# Mutating a nanobody against protease inhibitor Inh

A cysteine on a strand, with valines nearby and acidic side chains farther out, marks this site on the Burkholderiaceae protease inhibitor Inh.

Target sequence: MKILKSIPLGCALIVFSHSVGAFSHSFNGEWDWRDAPISRTFSVDLKQHGRKLRGQYCAVAQNGNRVDCDDEENSNIEGDIDAAGQSATVSFSSFFGAKNGKAKIKMSDGRLIWHIIKNPTGGEFYAPSDAILDRH

Starting nanobody: EVQLVESGGGLVQPGGSLTLSCAASGFTVSNRIMAWYRQAPGKKRELVAFIAGRRRAIYMDSVKGRFTISRDNAKNSVYLQMNSLRAEDTAVYYCAAFRRSNNDLSWGQGTLVTVSS

Modelled complex:
């Protein structure tokens, strides 16, 4: 009993512990669009708490004629991480008055994939429709 | 009244360095997006770099790795350290502050940087 308990149960507990602990994935931090066109930049700063995802973006367009960023820590991105922990559907607004946008944020190969599902309305916005971002 | 006064421009050889300064009055630089723009003769004014709140500074690709924007809240000032200067960096450099909206900027009068042999 002592030997059998420590060998097979210990291995199973180690495997389950590793599987649970190692599967946790973090969207936290700053993410930059590395392959942005010359006239544009895009970054997101994300904070994860449980299954909740919040953050803000900063989007520059037209060689700096449009700076869709906030100078305070106001979130403009908010949503829920899916059950698999690899993507989130978020609502977002712009700092130019557009509201009720929707985007998909996916984690793939250590990169963050941003895709707008629904454009925000009632103002302008300068977040790209699609971007692949690298962790800063 | 909001004022921005740039200084530190001049003539420098290629590969050289300059530090531009921007002294602000009438507002607190720590509470604003602060930026450097430049305008070469016959060209549109273009963003060089900006700094916003606690976010990292953002640089346009043409200057990334060579220029550094910084802020001194005690002196209410913003700086642009320019290294490895090239002829294409020749321009009038403007300090700018974003007032209450992202398209409502206050401008300084500019400081000329000439990079020439």
């Amino acid at each position: 009993m002592k030997i059998l308990k420590s060998i097979p149960l210990g291995c199973a507990l180690i495997v389950f512990s590793h599987s649970v602990g190692a599967f946790s994935h973090s969207f936290n931090g700053e993410w930059d669009w590395r392959d942005a066109p010359i006239s544009r930049t895009f970054s997101v700063d994300l904070k994860q708490h449980g299954r909740k995802l919040r953050g803000q973006y900063c989007a520059v367009a037209q060689n700096g004629n449009r700076v869709d960023c906030d100078d305070e820590e106001n979130s403009n991105i908010e949503g829920d991480i899916d059950a698999a922990g690899q993507s989130a559907t978020v609502s977002f607004s712009s700092f130019f008055g557009a509201k009720n946008g929707k985007a998909k944020i996916k984690m793939s190969d250590g990169r963050l994939i941003w895709h707008i599902i629904k454009n925000p309305t009632g103002g302008e916005f300068y977040a790209p429709s699609d971007a692949i971002l690298d962790r800063h | 009244e909001v004022q921005l006064v740039e200084s530190g421009g001049g003539l420098v050889q290629p590969g050289g360095s300059l530090t531009l300064s921007c002294a602000a009055s009438g507002f607190t630089v720590s509470n604003r997006i602060m930026a450097w723009y430049r305008q070469a003769p016959g060209k549109k004014r273009e963003l060089v770099a900006f700094i916003a709140g606690r976010r990292r500074a953002i640089y346009m690709d043409s200057v990334k790795g060579r220029f550094t924007i910084s802020r001194d809240n005690a002196k209410n000032s913003v700086y642009l350290q320019m290294n490895s200067l090239r002829a294409e960096d020749t321009a009038v450099y403007y300090c700018a502050a974003f007032r209450r909206s992202n398209n409502d900027l206050s401008w300084g009068q500019g400081t000329l940087v000439t990079v020439s042999s």

All structures and effects on binding here are computational predictions, not measurements. Numbering is sequential along each chain.

At the start, binder F50 covers target C58, V60 and C69. Binder R54, R55 and R56 in CDR2 reach polar and acidic residues, while CDR3 lies against target V67 and F96. Each trial builds on the best design so far, and mutations carry forward only where stated.

## 1. F50W and N102Y

F50W and N102Y on the binder: predicted binding is down from the start. Binder F50 sits on the target's cysteine patch, and N102 in CDR3 hydrogen-bonds to the backbone of target V67 and C69. The variant cannot be placed reliably, so neither larger ring can be singled out.

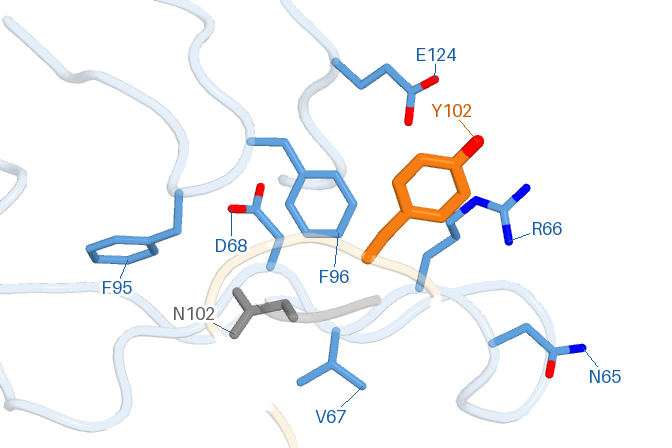
N102Y near target V67, F95 and F96, with the old side chain gray, the new one orange and target residues blue. These views use one predicted model apiece and draw its polar contacts as dashes; the text follows the consensus of the predictions, so the two can differ.

## 2. R55S and R56N

Modelling places R55S with R56N below the starting design. Binder R55 hydrogen-bonds to target S43 and Q56, and R56 forms salt bridges with target E30 and D32. Short, neutral replacements plausibly lack the reach and charge, though the new pose is uncertain.

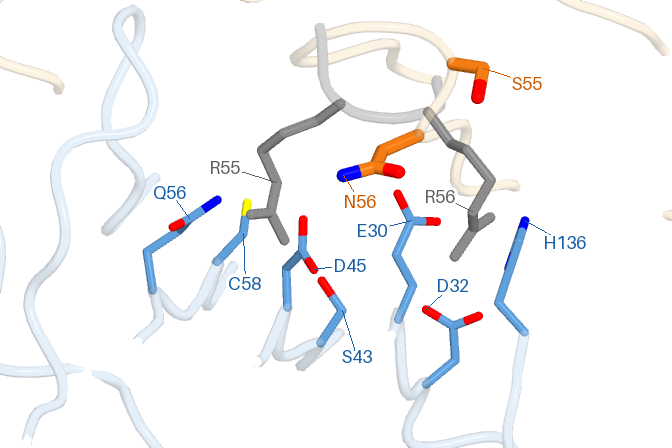
R55S and R56N near target E30, D32, S43 and Q56.

## 3. R56P and N102G

With R56P and N102G in place, predicted binding is weaker than at the start. Proline cannot pair with target E30 and D32, and glycine has no amide side chain to offer the target backbone. Either could matter, but no dependable pose emerges to check.

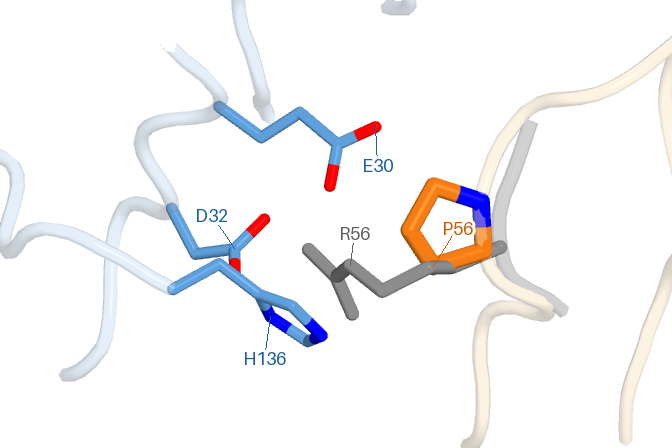
R56P near target E30, D32 and H136.

## 4. I33L and R56Y

My read on I33L with R56Y: a predicted loss in affinity against the start. Binder I33 in CDR1 rests on target C69, D70 and D71, and leucine changes its branching. The variant's placement is unresolved. Losing the charge of binder R56 is again a possible cause, though never an isolated one.

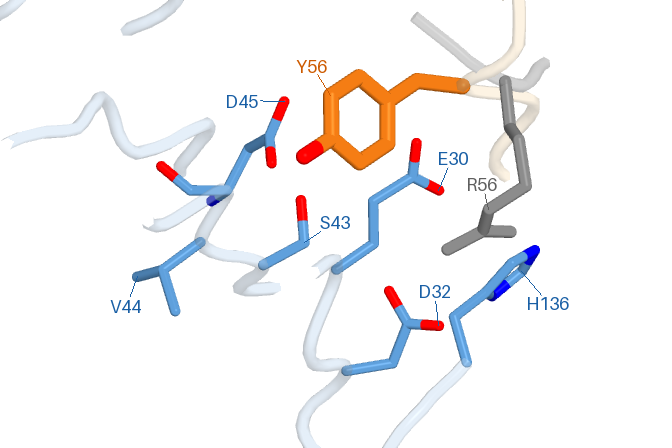
R56Y near target E30, D32 and H136.

## 5. I58K and L105F

Built from the starting design, the I58K and L105F variant is predicted to be the stronger binder. In CDR2, I58 touches target T41, whereas K58 forms salt bridges with target E30 and D32 and hydrogen-bonds to S43. Neither residue at binder position 105 holds a steady contact here, so charge pairing is the likelier explanation. The pose also shifts: binder R100 settles onto target F95, and binder N102 loses its hydrogen bonds to the backbone of target V67 and C69. Both mutations carry forward.

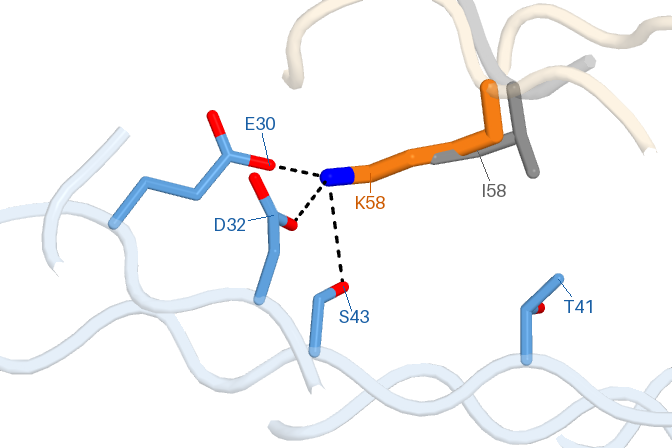
I58K near target E30, D32, T41 and S43.

## 6. R32D and R100V

R32D and R100V on the binder: computed binding is far down from the best design so far. In CDR1, R32 only grazes target D71, but D32 puts a like charge beside it. In CDR3, V100 keeps contact with target F95 but loses the salt bridge to D70. Both changes probably suit this acidic loop poorly.

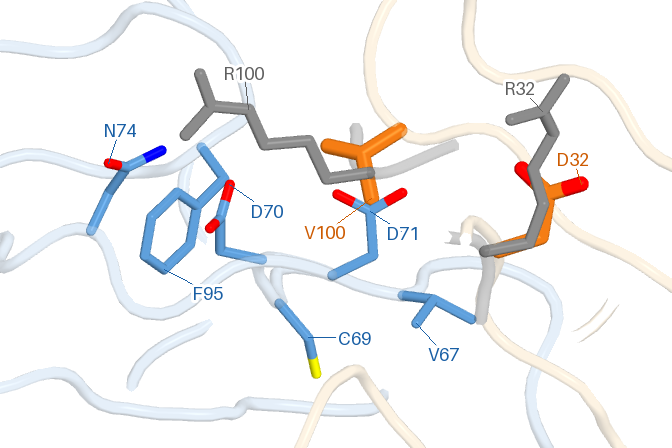
R32D and R100V near target D70, D71 and F95.

## 7. R55N and Y59V

Prediction puts R55N with Y59V below the best design so far. Binder R55 hydrogen-bonds to target Q56 and the D70 backbone, while N55 makes no lasting contact. Binder position 59 has no steady partner either way, which points tentatively to the lost arginine.

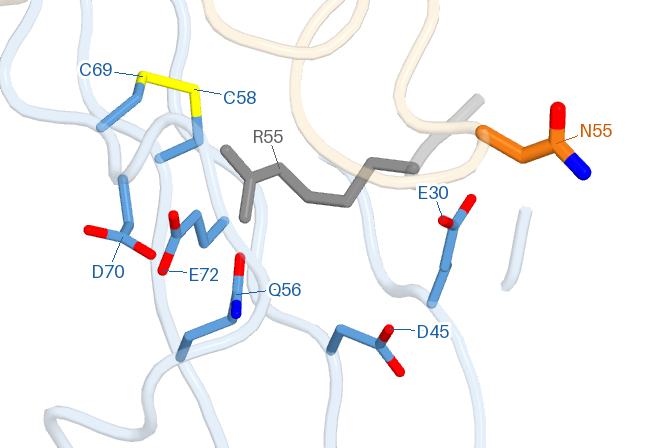
R55N near target D45, Q56 and D70.

## 8. F98L and R99I

With F98L and R99I in CDR3, modelled binding is weaker than for the best design so far. Binder L98 gives up the ring's packing against target V67, and I99 removes a positive charge near target D71. New hydrogen bonds from binder N103 to the target backbone apparently do not compensate.

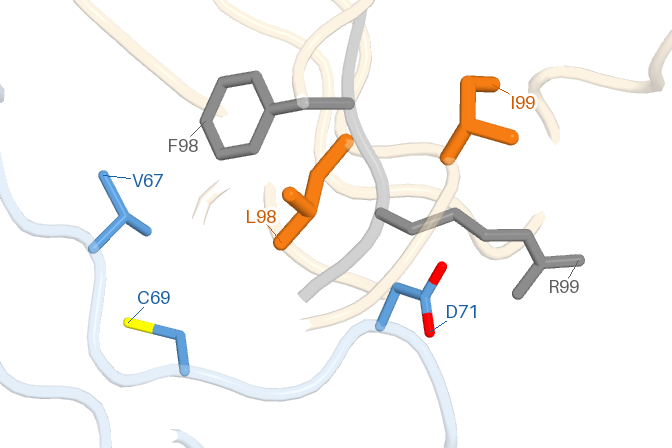
F98L and R99I near target V67, C69 and D71.

## 9. F50W and A52R

My read on F50W with A52R: a large predicted gain over the best design so far. Binder W50 keeps target C58 and V60 covered and extends to T41. Where A52 has no steady partner, R52 hydrogen-bonds to target Q56 and lies against C58. Binder R55 also gains a salt bridge to target E73. The larger side chains seem to fill space over the target's strands, though their shares cannot be separated. Both carry forward.

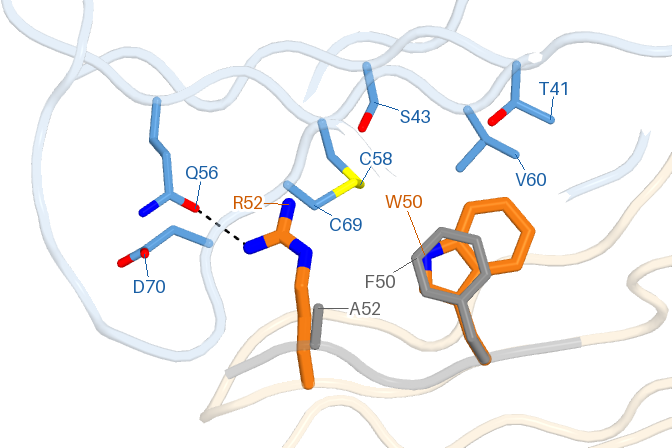
F50W and A52R near target T41, Q56, C58 and V60.

## 10. R99Y and R100L

The R99Y and R100L variant, built from the best design so far, is predicted to be much the weaker binder. Binder R100 rests on target F95 and hydrogen-bonds to its backbone, whereas L100 only brushes target C69 through D71. Binder Y99 has no stable contact. Removing positive charge beside the acidic loop probably adds to the cost.

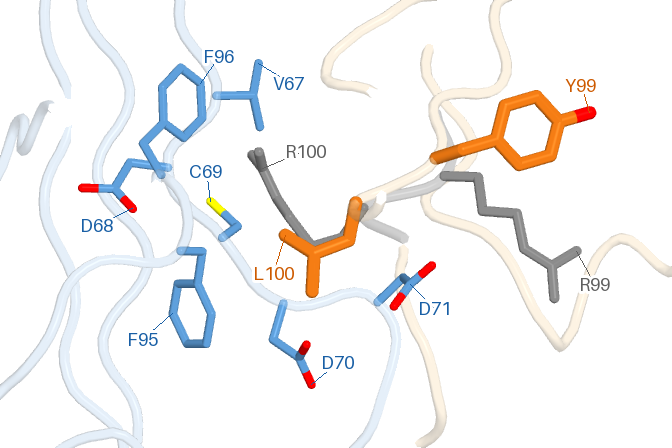
R99Y and R100L near target D70, D71 and F95.

## 11. R54W and R99G

R54W and R99G on the binder: predicted binding falls far below the best design so far. Binder W54 meets target E73 more fully than R54 does, and G99 loses only a glancing contact with target D71. Binder F105, by now resting on target V67, comes away. These contacts hardly explain so large a drop; lost charge or a looser CDR3 might.

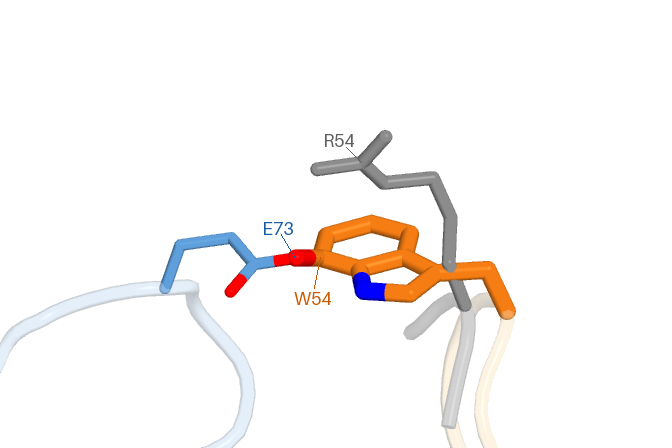
R54W beside target E73.

## 12. R52T and R55N

Modelling places R52T with R55N far below the best design so far. Both binder arginines hydrogen-bond to target Q56, and R55 pairs with target D45 and E73. Neither replacement holds a contact, presumably because both are too short.

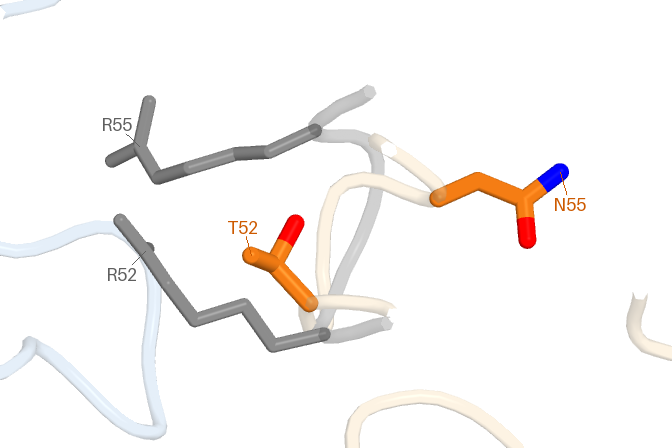
R52T and R55N, with the old binder laid onto the new pose.

## 13. A57E and K58I

With A57E and K58I in place, expected binding is much weaker than for the best design so far. Binder I58 returns to target T41, giving up the salt bridges to E30 and D32, while binder E57 finds no partner. This supports lysine at 58, although the added negative charge may also hurt.

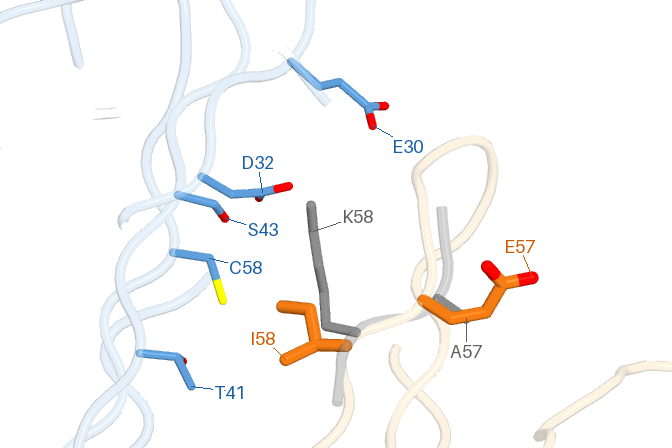
A57E and K58I near target E30, D32 and T41.

## 14. N31H and N103R

My read on N31H with N103R: a predicted gain over the best design so far. Binder position 31 skims target D71 before and after, and R103 loses the asparagine's faint contact with target F96. Elsewhere, binder R52 gains target C69 and binder F105 leaves target V67. The contacts give no clear reason, though extra positive charge may help. Both mutations carry forward.

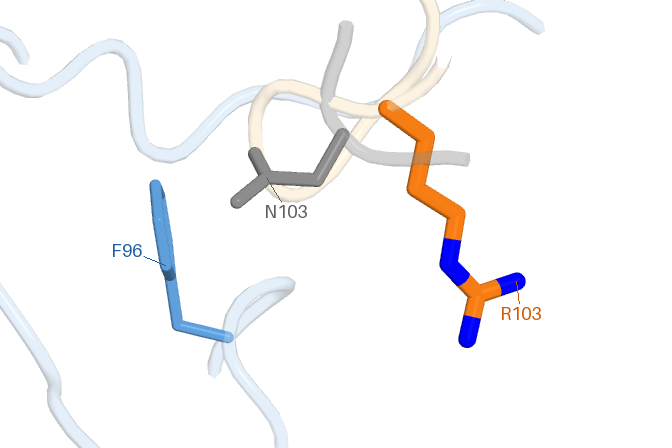
N103R near target F96.

## 15. R55N and S101V

Built from the best design so far, the R55N and S101V variant is computed to bind far more weakly. Binder N55 loses the arginine's hold on target D45, Q56 and E73, while V101 loses only marginal contact with target F95 and F96. The pose shifts, and binder R52 trades target Q56 for S43 and D45. Losing R55 looks like the main cost.

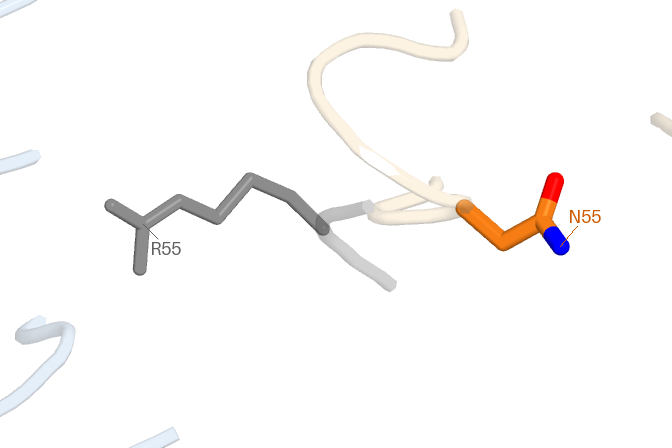
R55N, with the old binder laid onto the new pose.

## 16. W50E and R52I

W50E and R52I on the binder: predicted binding is sharply down from the best design so far. No trustworthy pose results. Glutamate would put a charge where tryptophan covers target T41, C58 and V60, and isoleucine cannot keep the hydrogen bond to target Q56.

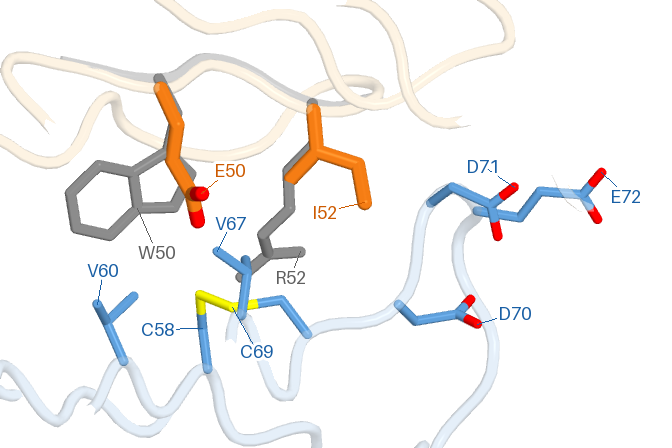
W50E and R52I laid onto the earlier design's pose, near target C58, V60 and C69.

## 17. R52A and F98Y

Prediction puts R52A with F98Y far below the best design so far. Binder A52 lets go of target Q56, C58 and C69, and binder R55 loses its salt bridges. Binder Y98 keeps its packing on target V67 and adds a hydrogen bond to that backbone, so R52A is the likelier cause.

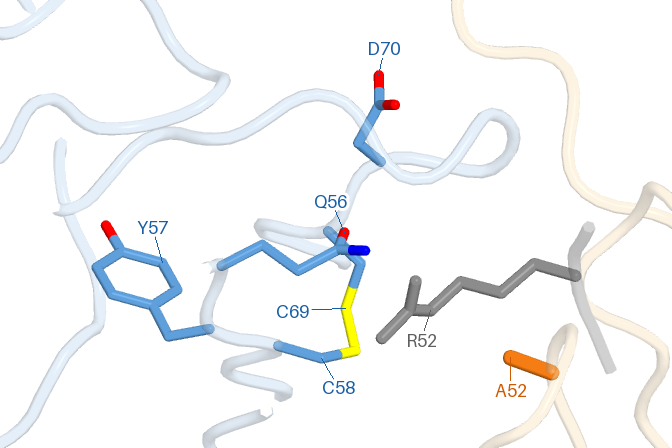
R52A near target Q56, C58 and C69.

## 18. R32Y and R99Y

With R32Y and R99Y in place, modelled binding is far weaker than for the best design so far. Binder R99 now forms a salt bridge with target D71, which both tyrosines merely graze. Binder R52, R55 and R100 also lose contacts. An aromatic ring seems a poor substitute for charge here.

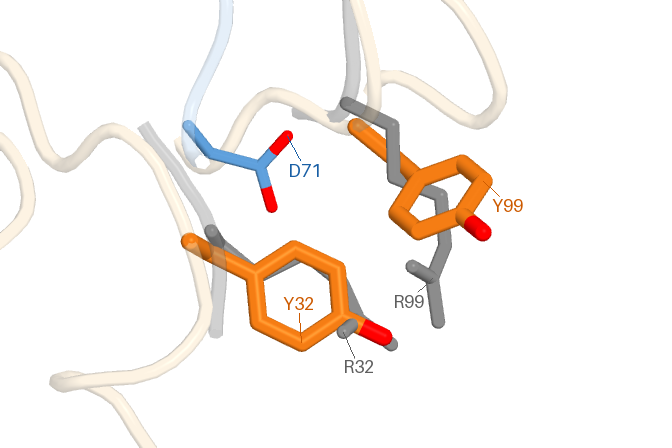
R32Y and R99Y near target D71.

## What this target wants from a binder

The best design overall comes from trial 14 and is predicted to bind far better than the start. It carries N31H, F50W, A52R, I58K, N103R and L105F.

Final sequence: EVQLVESGGGLVQPGGSLTLSCAASGFTVSHRIMAWYRQAPGKKRELVAWIRGRRRAKYMDSVKGRFTISRDNAKNSVYLQMNSLRAEDTAVYYCAAFRRSNRDFSWGQGTLVTVSS

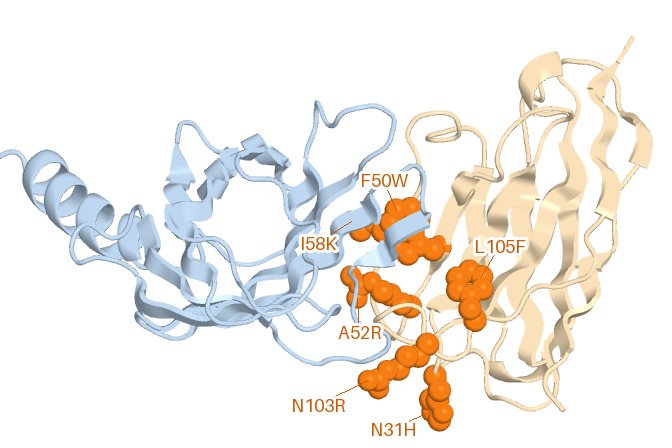
The final complex, with the target pale blue, the binder pale orange and side chains that differ from the start as orange spheres.

The predictions favor a nonpolar center ringed by long, positive side chains. At the center, binder W50 covers target T41, C58 and V60, binder F98 meets target V67, and binder I33 meets target C69. Framework residues Y37, L47 and M60 extend the packing.

Around this, they favor binder arginines at 52 and 55 for target Q56, with R55 also reaching target D45 and E73. They favor binder R56 and K58 at the target's E30 and D32 patch, and binder R99 and R100 beside target D71 and D70.

They disfavor shortening or neutralizing these basic residues, placing an acid near the target's acids, and replacing the central aromatic ring with a charge. Because mutations come in pairs throughout, each single-position preference remains an inference.